Interviewer: The target is a PE domain-containing protein from Streptomyces, possibly one domain of it: MTDPVISNLRPHVWNSEQSVAFEAAIEAINGVVAAYSALIAEAENSPFSQGLVTEYRTLRTECQQVRKALRAEDTENVARVRAAYAAKLRELRESGA

The starting binder is an antibody Fv: VH: QVQLQQSGPRLVRPSQTLSLTCAISGDSINTPFLFWSWIRQSPSRGLEWLGRTHVFSSVRNDYAVSVKSRITVNPDTSRNQFTLQLNSVTPEDTALYYCAREFSTIDMHDFLYWGQGTLVTVSS VL: QSALTQPASVSGSPGQSITISCTGTSSDVVNIDIVSWYQQHPDKAPKVLLYDVTVRPSGVSSRFSGSKSGNTASLTISGLQAEDQADYHCSSVNSNGLVVFGGGTKLTVL

The two are predicted to dock like this:
Amino acid sequence: MTDPVISNLRPHVWNSEQSVAFEAAIEAINGVVAAYSALIAEAENSPFSQGLVTEYRTLRTECQQVRKALRAEDTENVARVRAAYAAKLRELRESGA
Amino acid sequence: QVQLQQSGPRLVRPSQTLSLTCAISGDSINTPFLFWSWIRQSPSRGLEWLGRTHVFSSVRNDYAVSVKSRITVNPDTSRNQFTLQLNSVTPEDTALYYCAREFSTIDMHDFLYWGQGTLVTVSS
Amino acid sequence: QSALTQPASVSGSPGQSITISCTGTSSDVVNIDIVSWYQQHPDKAPKVLLYDVTVRPSGVSSRFSGSKSGNTASLTISGLQAEDQADYHCSSVNSNGLVVFGGGTKLTVL
Repeated sequence: MTDPVISNLRPHVWNSEQSVAFEAAIEAINGVVAAYSALIAEAENSPFSQGLVTEYRTLRTECQQVRKALRAEDTENVARVRAAYAAKLRELRESGA
Repeated sequence: QVQLQQSGPRLVRPSQTLSLTCAISGDSINTPFLFWSWIRQSPSRGLEWLGRTHVFSSVRNDYAVSVKSRITVNPDTSRNQFTLQLNSVTPEDTALYYCAREFSTIDMHDFLYWGQGTLVTVSS
Repeated sequence: QSALTQPASVSGSPGQSITISCTGTSSDVVNIDIVSWYQQHPDKAPKVLLYDVTVRPSGVSSRFSGSKSGNTASLTISGLQAEDQADYHCSSVNSNGLVVFGGGTKLTVL
């Protein structure tokens, strides 16, 4: 629950814009994680794709590490991470189609 | 607000070690998508990336081939800062030195924040 | 060896568009999909204009745009203004994950 009054009274407390931006970045990361999970599942059905499975698992783990480290008060980092992951998700959806 | 504040001597004698410090405010040095870099600039070589440190689960450093035998970049997590040490300097190491925050994740890479720059002269 | 090649200088008149190229060599595996562009005025640190070839950070004018074709990334400045007179640098990452900068381009506004 976010409250604009809280953002005005406590400079170290998140405001509603920070919470929305943070949730958007988390959603973008979650989308990329899901896309890699789907790619892993598809690649596991092919004997010639074991290098891809390893690569996708590594990439997914890196996404999970970023998600865990992201902090809502780091507004500029949140915006940059959201942009990076939103762009990657679009790329993965286009290539997977 | 993210700021990188450089400090260190501006005059170094040949064969000695160049040592600079970059203090970070507004970000934590051990953020997985942030790397902490040293870049120098001279009229003859332009911008030259020297190396970086990355501190998350462990310390990992990468160095440009041209300086790899002489460079060390050391993080100090307790002070939220990192240092450049360049050994055995010659006058060719005279340059304007910058620290910079290197953002790198998921194919995105850039240097959004830079220190103020330190002109280091190597001469007798 | 790994180098990004930029023209040493370009010029244009106010209101015109100009383009600055940044080309990787065929013998160097530079990831042209991860190109960033920096503007540098005299006595100041570089300032990011574009990253990921085309993406503008908040606060950067839409007059700056990027593109790529083959092994070349391009920065285009439309509606050229006097304050655009500066040095411009491109940067990318080579196959070993190390950062490379182009040689820089001096833009003169006539």

Where do they meet?

Designer: On a mostly helical surface. Numbering each chain sequentially, heavy-chain CDR-H1 and CDR-H2 lie around target Gln65, Val66, Leu70 and Asn77, while CDR-H3 covers target Arg80 through Lys88. All the structures and binding effects here are computed predictions, not measurements.

Interviewer: Each step builds on the best design so far, the reference. What does heavy-chain Ile106→Gln/Tyr113→Arg do?

Designer: It ranks about level. In CDR-H3, position 106 trades packing against target Ala84, Tyr85 and Lys88 for a hydrogen bond to that lysine, while Arg113 gains a salt bridge to target Glu76. Gains and losses may cancel, and neither mutation is kept.

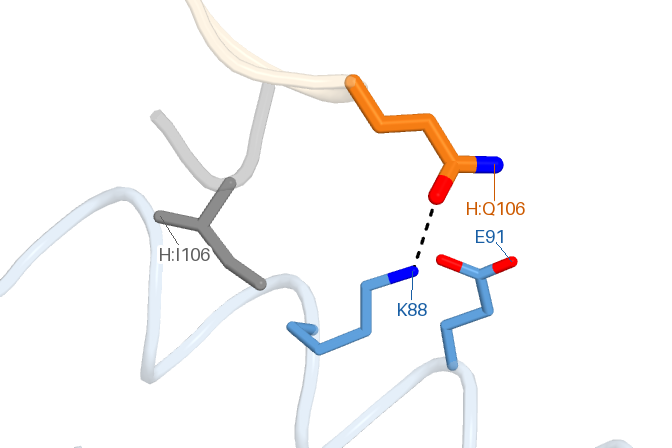
Heavy-chain Ile106→Gln near target Lys88 and Glu91, with the old binder overlaid on the new pose (old side chain gray, new orange, target blue). These views use one predicted model apiece and draw its polar contacts as dashes; the text goes by what most predictions agree on, which may be fewer bonds.

Interviewer: And heavy-chain Asp27→Gly/Asp107→Asn?

Designer: It ranks far lower, with no reliable placement. The aspartates sat near like charges, target Asp74 and Glu91, but Asp27 also hydrogen-bonded to target Asn77. Glycine may loosen CDR-H1, outweighing any relief from repulsion.

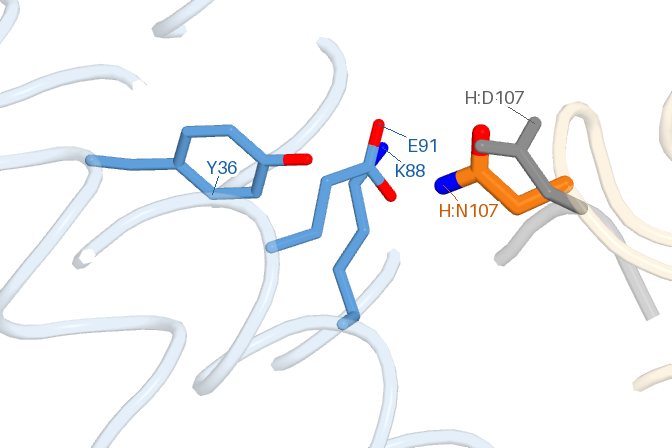
Heavy-chain Asp107→Asn on the earlier pose, near target Lys88 and Glu91.

Interviewer: Heavy-chain Gly26→His/Asp27→Thr?

Designer: That comes out far behind, its pose uncertain. Gly26 only grazed target Asp74, so the cost may lie in its backbone freedom or in Asp27's hydrogen bond.

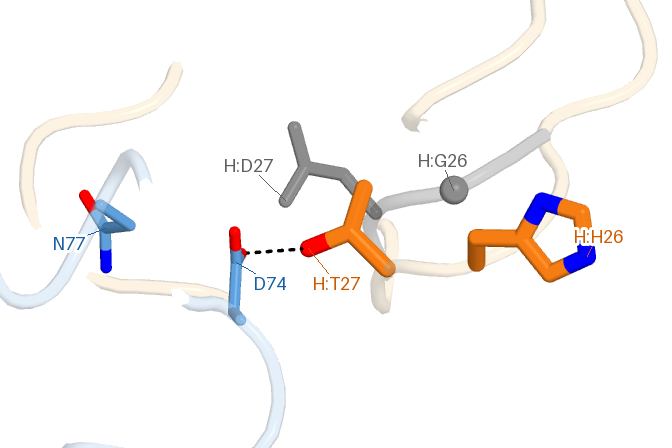
Heavy-chain Gly26→His/Asp27→Thr near target Asp74 and Asn77.

Interviewer: What about heavy-chain Phe33→Tyr/Met108→Ile?

Designer: The pair ranks higher and becomes the reference. In CDR-H1, Tyr33 keeps a ring against target Val66, Leu70 and Asn77. In CDR-H3, methionine touched only target Ala84, whereas branched isoleucine also reaches Arg80 and Ala83. That broader packing may help, though neither mutation is tested alone.

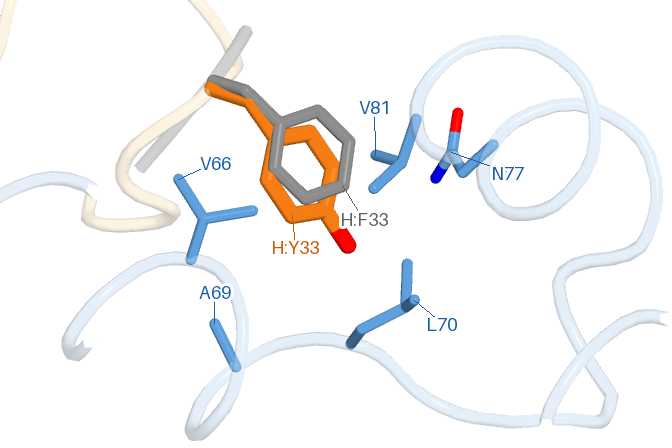
Heavy-chain Phe33→Tyr near target Val66, Leu70 and Asn77.

Interviewer: Heavy-chain Ile108→His/Asp110→Glu?

Designer: Far lower, and the model cannot place it confidently. Histidine brings polarity to the target's alanine patch, and the longer glutamate may misalign the salt bridge Asp110 made with target Arg80.

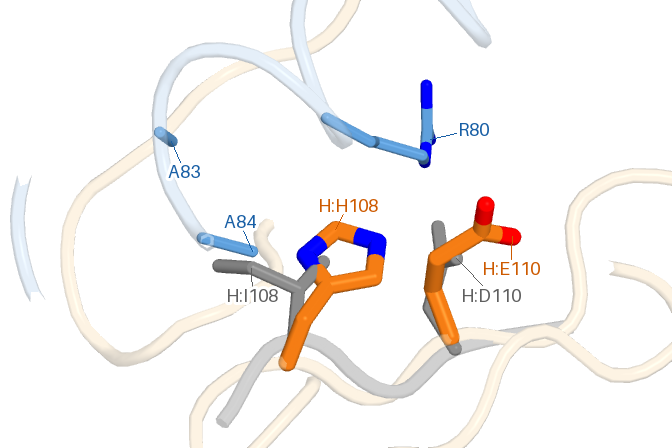
Heavy-chain Ile108→His/Asp110→Glu on the earlier pose, near target Arg80, Ala83 and Ala84.

Interviewer: And heavy-chain Ile106→Phe/light-chain Asn94→Asp?

Designer: It comes out far ahead in the prediction, and both carry forward. Phe106 meets target Ala84, Tyr85 and Lys88 as isoleucine did, and heavy-chain Thr105 now rests against the first two. A flat ring plausibly fits that surface better. Light-chain 94, in CDR-L3, makes no consistent contact either way, but could contribute indirectly.

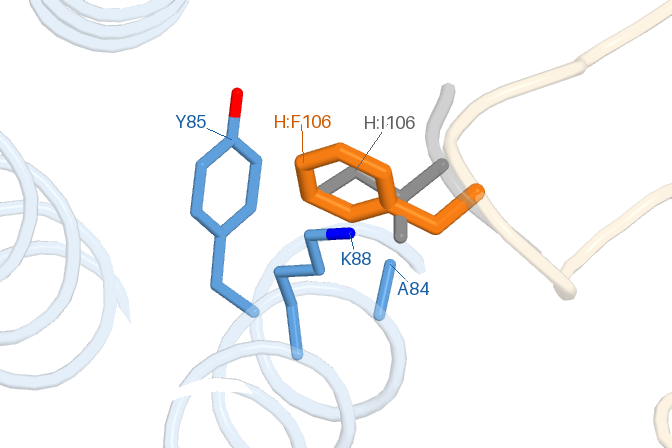
Heavy-chain Ile106→Phe near target Ala84, Tyr85 and Lys88.

Interviewer: Heavy-chain Tyr33→Trp/Phe103→Arg?

Designer: This ranks far lower, without a trustworthy pose. Tryptophan may be too bulky beside target Val66 and Leu70. In CDR-H3, Phe103 lay against target Arg80 and Val81, where arginine would probably face repulsion.

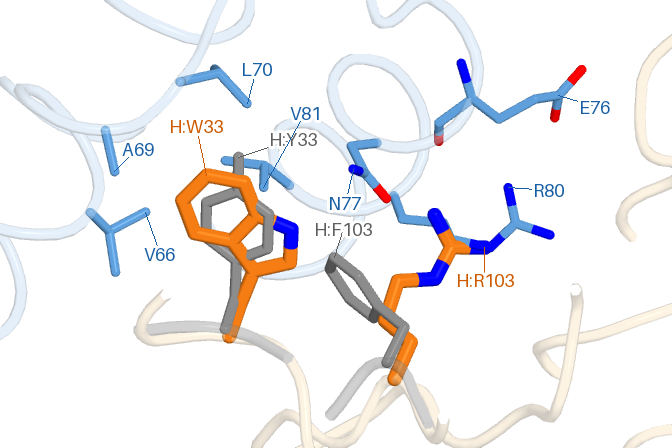
Heavy-chain Tyr33→Trp/Phe103→Arg on the earlier pose, near target Val66, Leu70, Arg80 and Val81.

Interviewer: How does heavy-chain Pro32→Asn/Phe106→Glu fare?

Designer: It falls far behind, and its placement is unresolved. Proline rested on target Val66 and Ala69 and may stiffen CDR-H1. Glutamate could in principle pair with target Lys88, but seems a poor replacement for a ring over Ala84 and Tyr85.

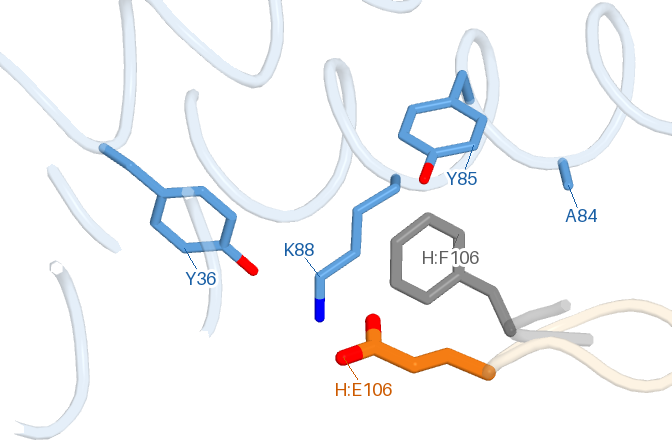
Heavy-chain Phe106→Glu on the earlier pose, near target Ala84, Tyr85 and Lys88.

Interviewer: Heavy-chain Phe56→Thr/Phe103→Tyr?

Designer: Much lower, and the binder shifts. Position 56, in CDR-H2, loses target Gln65, and 103 loses target Arg80 and Val81. Threonine may be too short, or tyrosine's hydroxyl hard to accommodate.

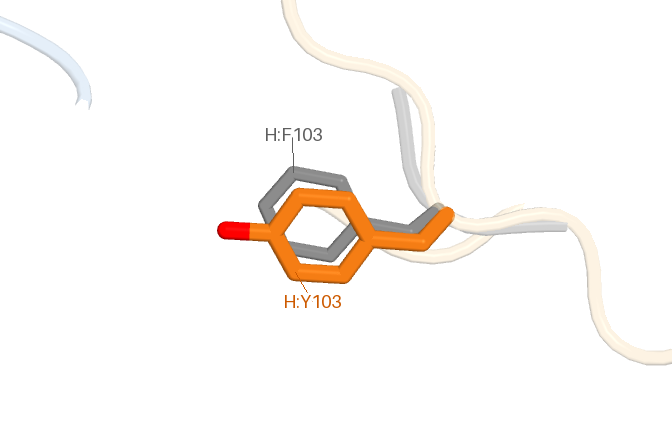
Heavy-chain Phe103→Tyr, with the old binder overlaid on the new pose and no target residue near enough to draw.

Interviewer: And heavy-chain Phe56→Ser/Phe106→Asn?

Designer: The prediction puts it far behind. Serine loses target Gln65, asparagine only brushes target Lys88, and heavy-chain Thr105 leaves target Tyr85. Small polar groups apparently cannot cover what the two rings did.

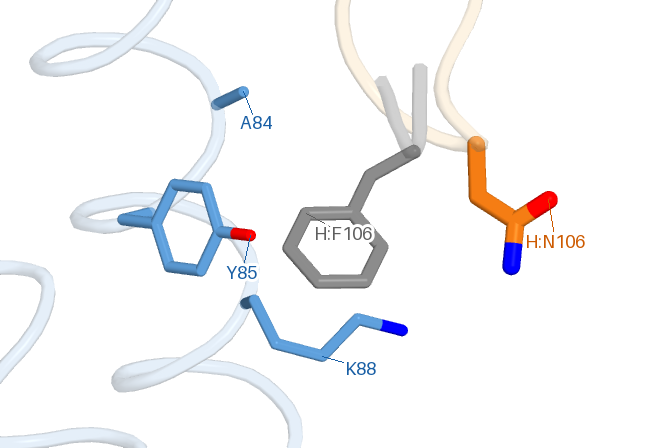
Heavy-chain Phe106→Asn near target Ala84, Tyr85 and Lys88.

Interviewer: Heavy-chain Phe106→Ile/Leu112→Tyr?

Designer: It ranks far lower. Both positions keep their partners, with 112 against target Glu76, yet heavy-chain Thr105 loses its packing and Ile108 loses target Ala83. This suggests Phe106 helps seat its neighbors, although Tyr112 may share the blame.

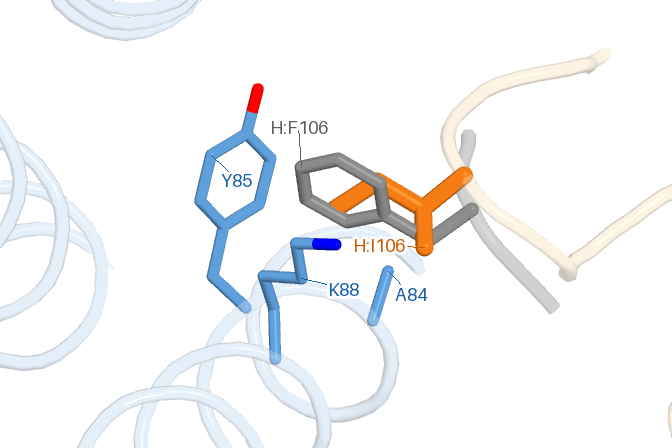
Heavy-chain Phe106→Ile near target Ala84, Tyr85 and Lys88.

Interviewer: What about heavy-chain Tyr33→Gln/light-chain Tyr51→Phe?

Designer: That ranks lower. Glutamine hydrogen-bonds to target Asn77 but gives up Val66 and Leu70, while the light-chain framework ring stays against target Arg80. Lost nonpolar contact at 33 seems the likelier cause.

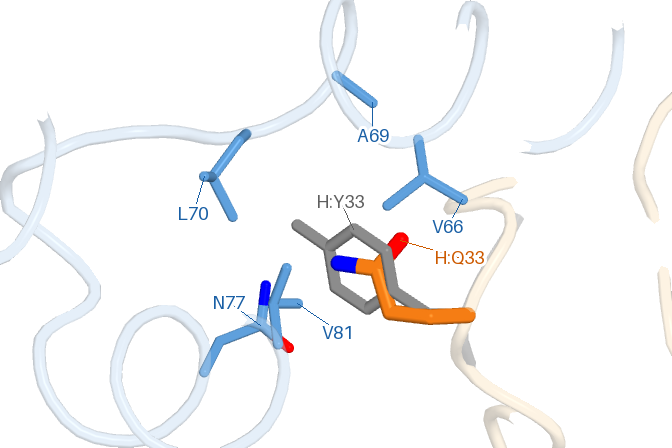
Heavy-chain Tyr33→Gln near target Val66, Leu70 and Asn77.

Interviewer: Heavy-chain Thr105→Val/Leu112→Ala?

Designer: It comes out ahead and is the new reference. Valine keeps threonine's shape against target Ala84 and Tyr85 but replaces the hydroxyl with a methyl, which probably suits that nonpolar patch. Ala112 gives up target Glu76 and only skims Arg80. Either mutation could supply the gain.

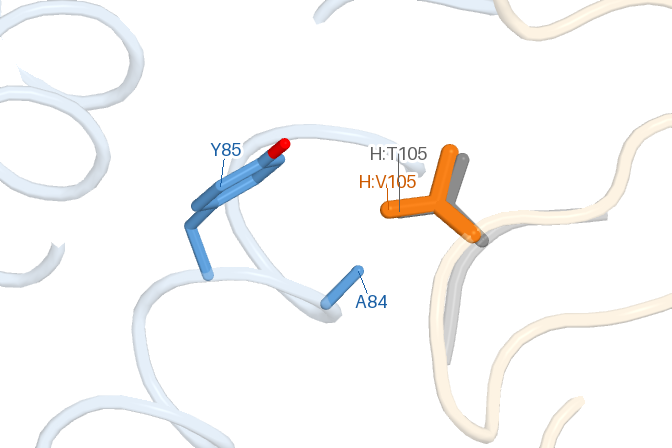
Heavy-chain Thr105→Val near target Ala84 and Tyr85.

Interviewer: And heavy-chain Val105→Tyr/Asp110→Trp?

Designer: Far behind, with no dependable arrangement. Tyrosine may crowd the spot valine filled, and tryptophan cannot replace aspartate's salt bridge to target Arg80.

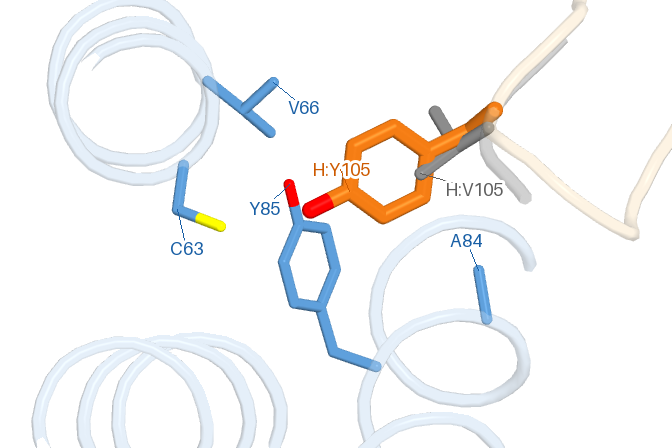
Heavy-chain Val105→Tyr on the earlier pose, near target Val66, Ala84 and Tyr85.

Interviewer: Heavy-chain Pro32→Asn/Arg101→Leu?

Designer: The pair ranks lower. Proline lay against target Gln65 and Ala69; asparagine instead hydrogen-bonds to that glutamine's backbone and touches target Val66. In CDR-H3, leucine loses arginine's hydrogen bond to target Asn77, which may matter more than easing repulsion from Arg80.

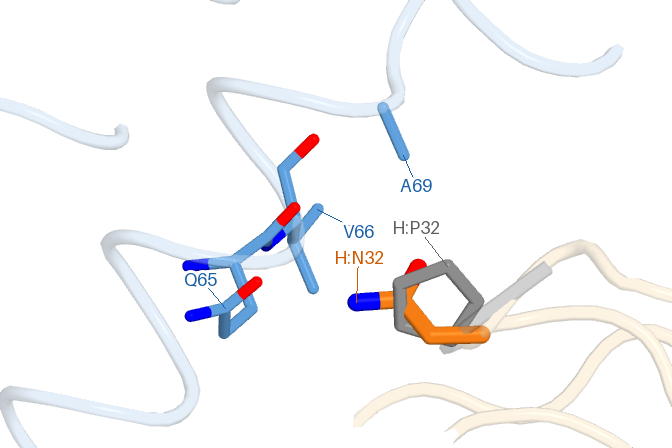
Heavy-chain Pro32→Asn near target Gln65, Val66 and Ala69.

Interviewer: How about heavy-chain Asp27→Ser/Pro32→Val?

Designer: Essentially a tie, so the reference stays. Serine removes a like charge near target Asp74 without adding a contact, and valine packs against target Val66 instead of Gln65 and Ala69. Both positions seem to have some latitude.

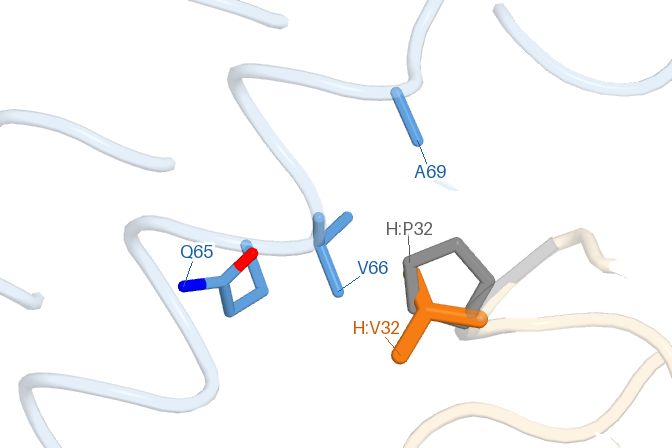
Heavy-chain Pro32→Val near target Gln65, Val66 and Ala69.

Interviewer: Heavy-chain Gly26→Asp/Phe106→Val?

Designer: It ranks far lower. Valine keeps target Ala84 and Lys88 but misses Tyr85, probably for lack of reach. Asp26 loses glycine's glancing contact with target Arg71 and might also strain the loop.

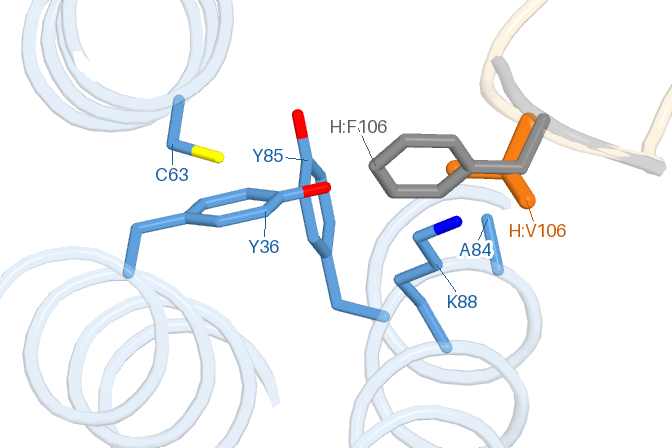
Heavy-chain Phe106→Val near target Ala84, Tyr85 and Lys88.

Interviewer: And heavy-chain Tyr33→His/Ile108→Asp?

Designer: That comes out far behind, in a different pose. Histidine leaves the target's Val66 patch for its Glu27 and Asn30, and aspartate pairs with target Arg67. Burying a charge against target Ala83 and Ala84 would probably be costly, which may encourage the move.

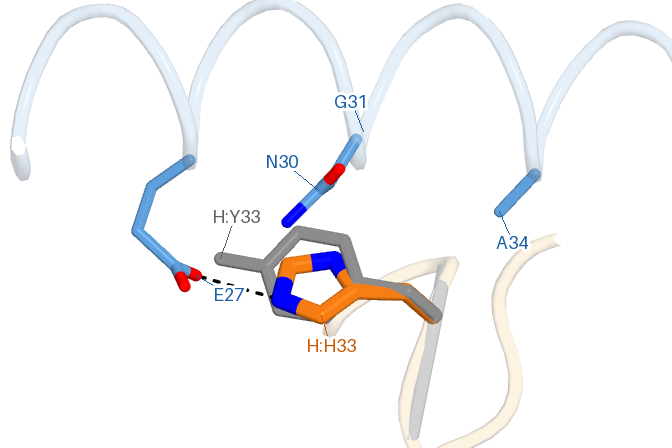
Heavy-chain Tyr33→His near target Glu27 and Asn30, with the old binder overlaid on the new pose.

Interviewer: Which design is best overall?

Designer: The one carrying heavy-chain Phe33→Tyr/Thr105→Val/Ile106→Phe/Met108→Ile/Leu112→Ala and light-chain Asn94→Asp. It ranks far higher than the start, with a confidently predicted interface.

Its sequence is: VH: QVQLQQSGPRLVRPSQTLSLTCAISGDSINTPYLFWSWIRQSPSRGLEWLGRTHVFSSVRNDYAVSVKSRITVNPDTSRNQFTLQLNSVTPEDTALYYCAREFSVFDIHDFAYWGQGTLVTVSS VL: QSALTQPASVSGSPGQSITISCTGTSSDVVNIDIVSWYQQHPDKAPKVLLYDVTVRPSGVSSRFSGSKSGNTASLTISGLQAEDQADYHCSSVDSNGLVVFGGGTKLTVL

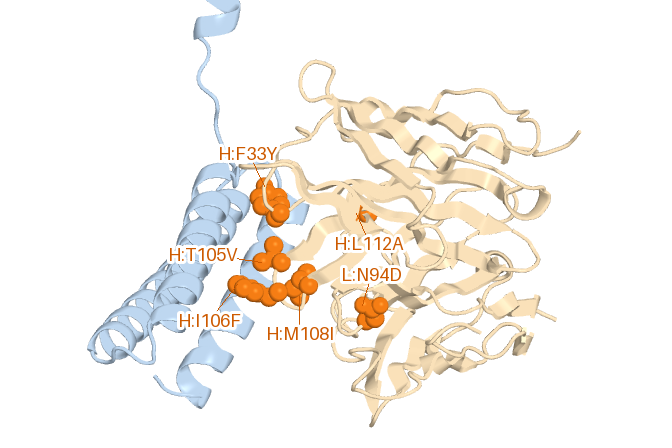
The final complex, with the target pale blue, the binder pale orange and side chains changed from the start as orange spheres.

Interviewer: So what does this target want from a binder?

Designer: The predictions favor closely fitted, largely nonpolar heavy-chain side chains along its helices. That means phenylalanine at 106 over target Ala84, Tyr85 and Lys88, flanked by compact valine at 105 and isoleucine at 108. It also means tyrosine at 33 against target Val66 and Leu70, with phenylalanines retained at 56 and 103. For polar partners, they favor keeping heavy-chain Asp110 for target Arg80, and heavy-chain Arg101 for target Asn77.

They disfavor designs that shrink or charge heavy-chain Phe106, make 108 polar, enlarge 105 or 110, replace Gly26, or put tryptophan, histidine or glutamine at 33. Since the mutations all come in pairs, each single-position preference remains an inference.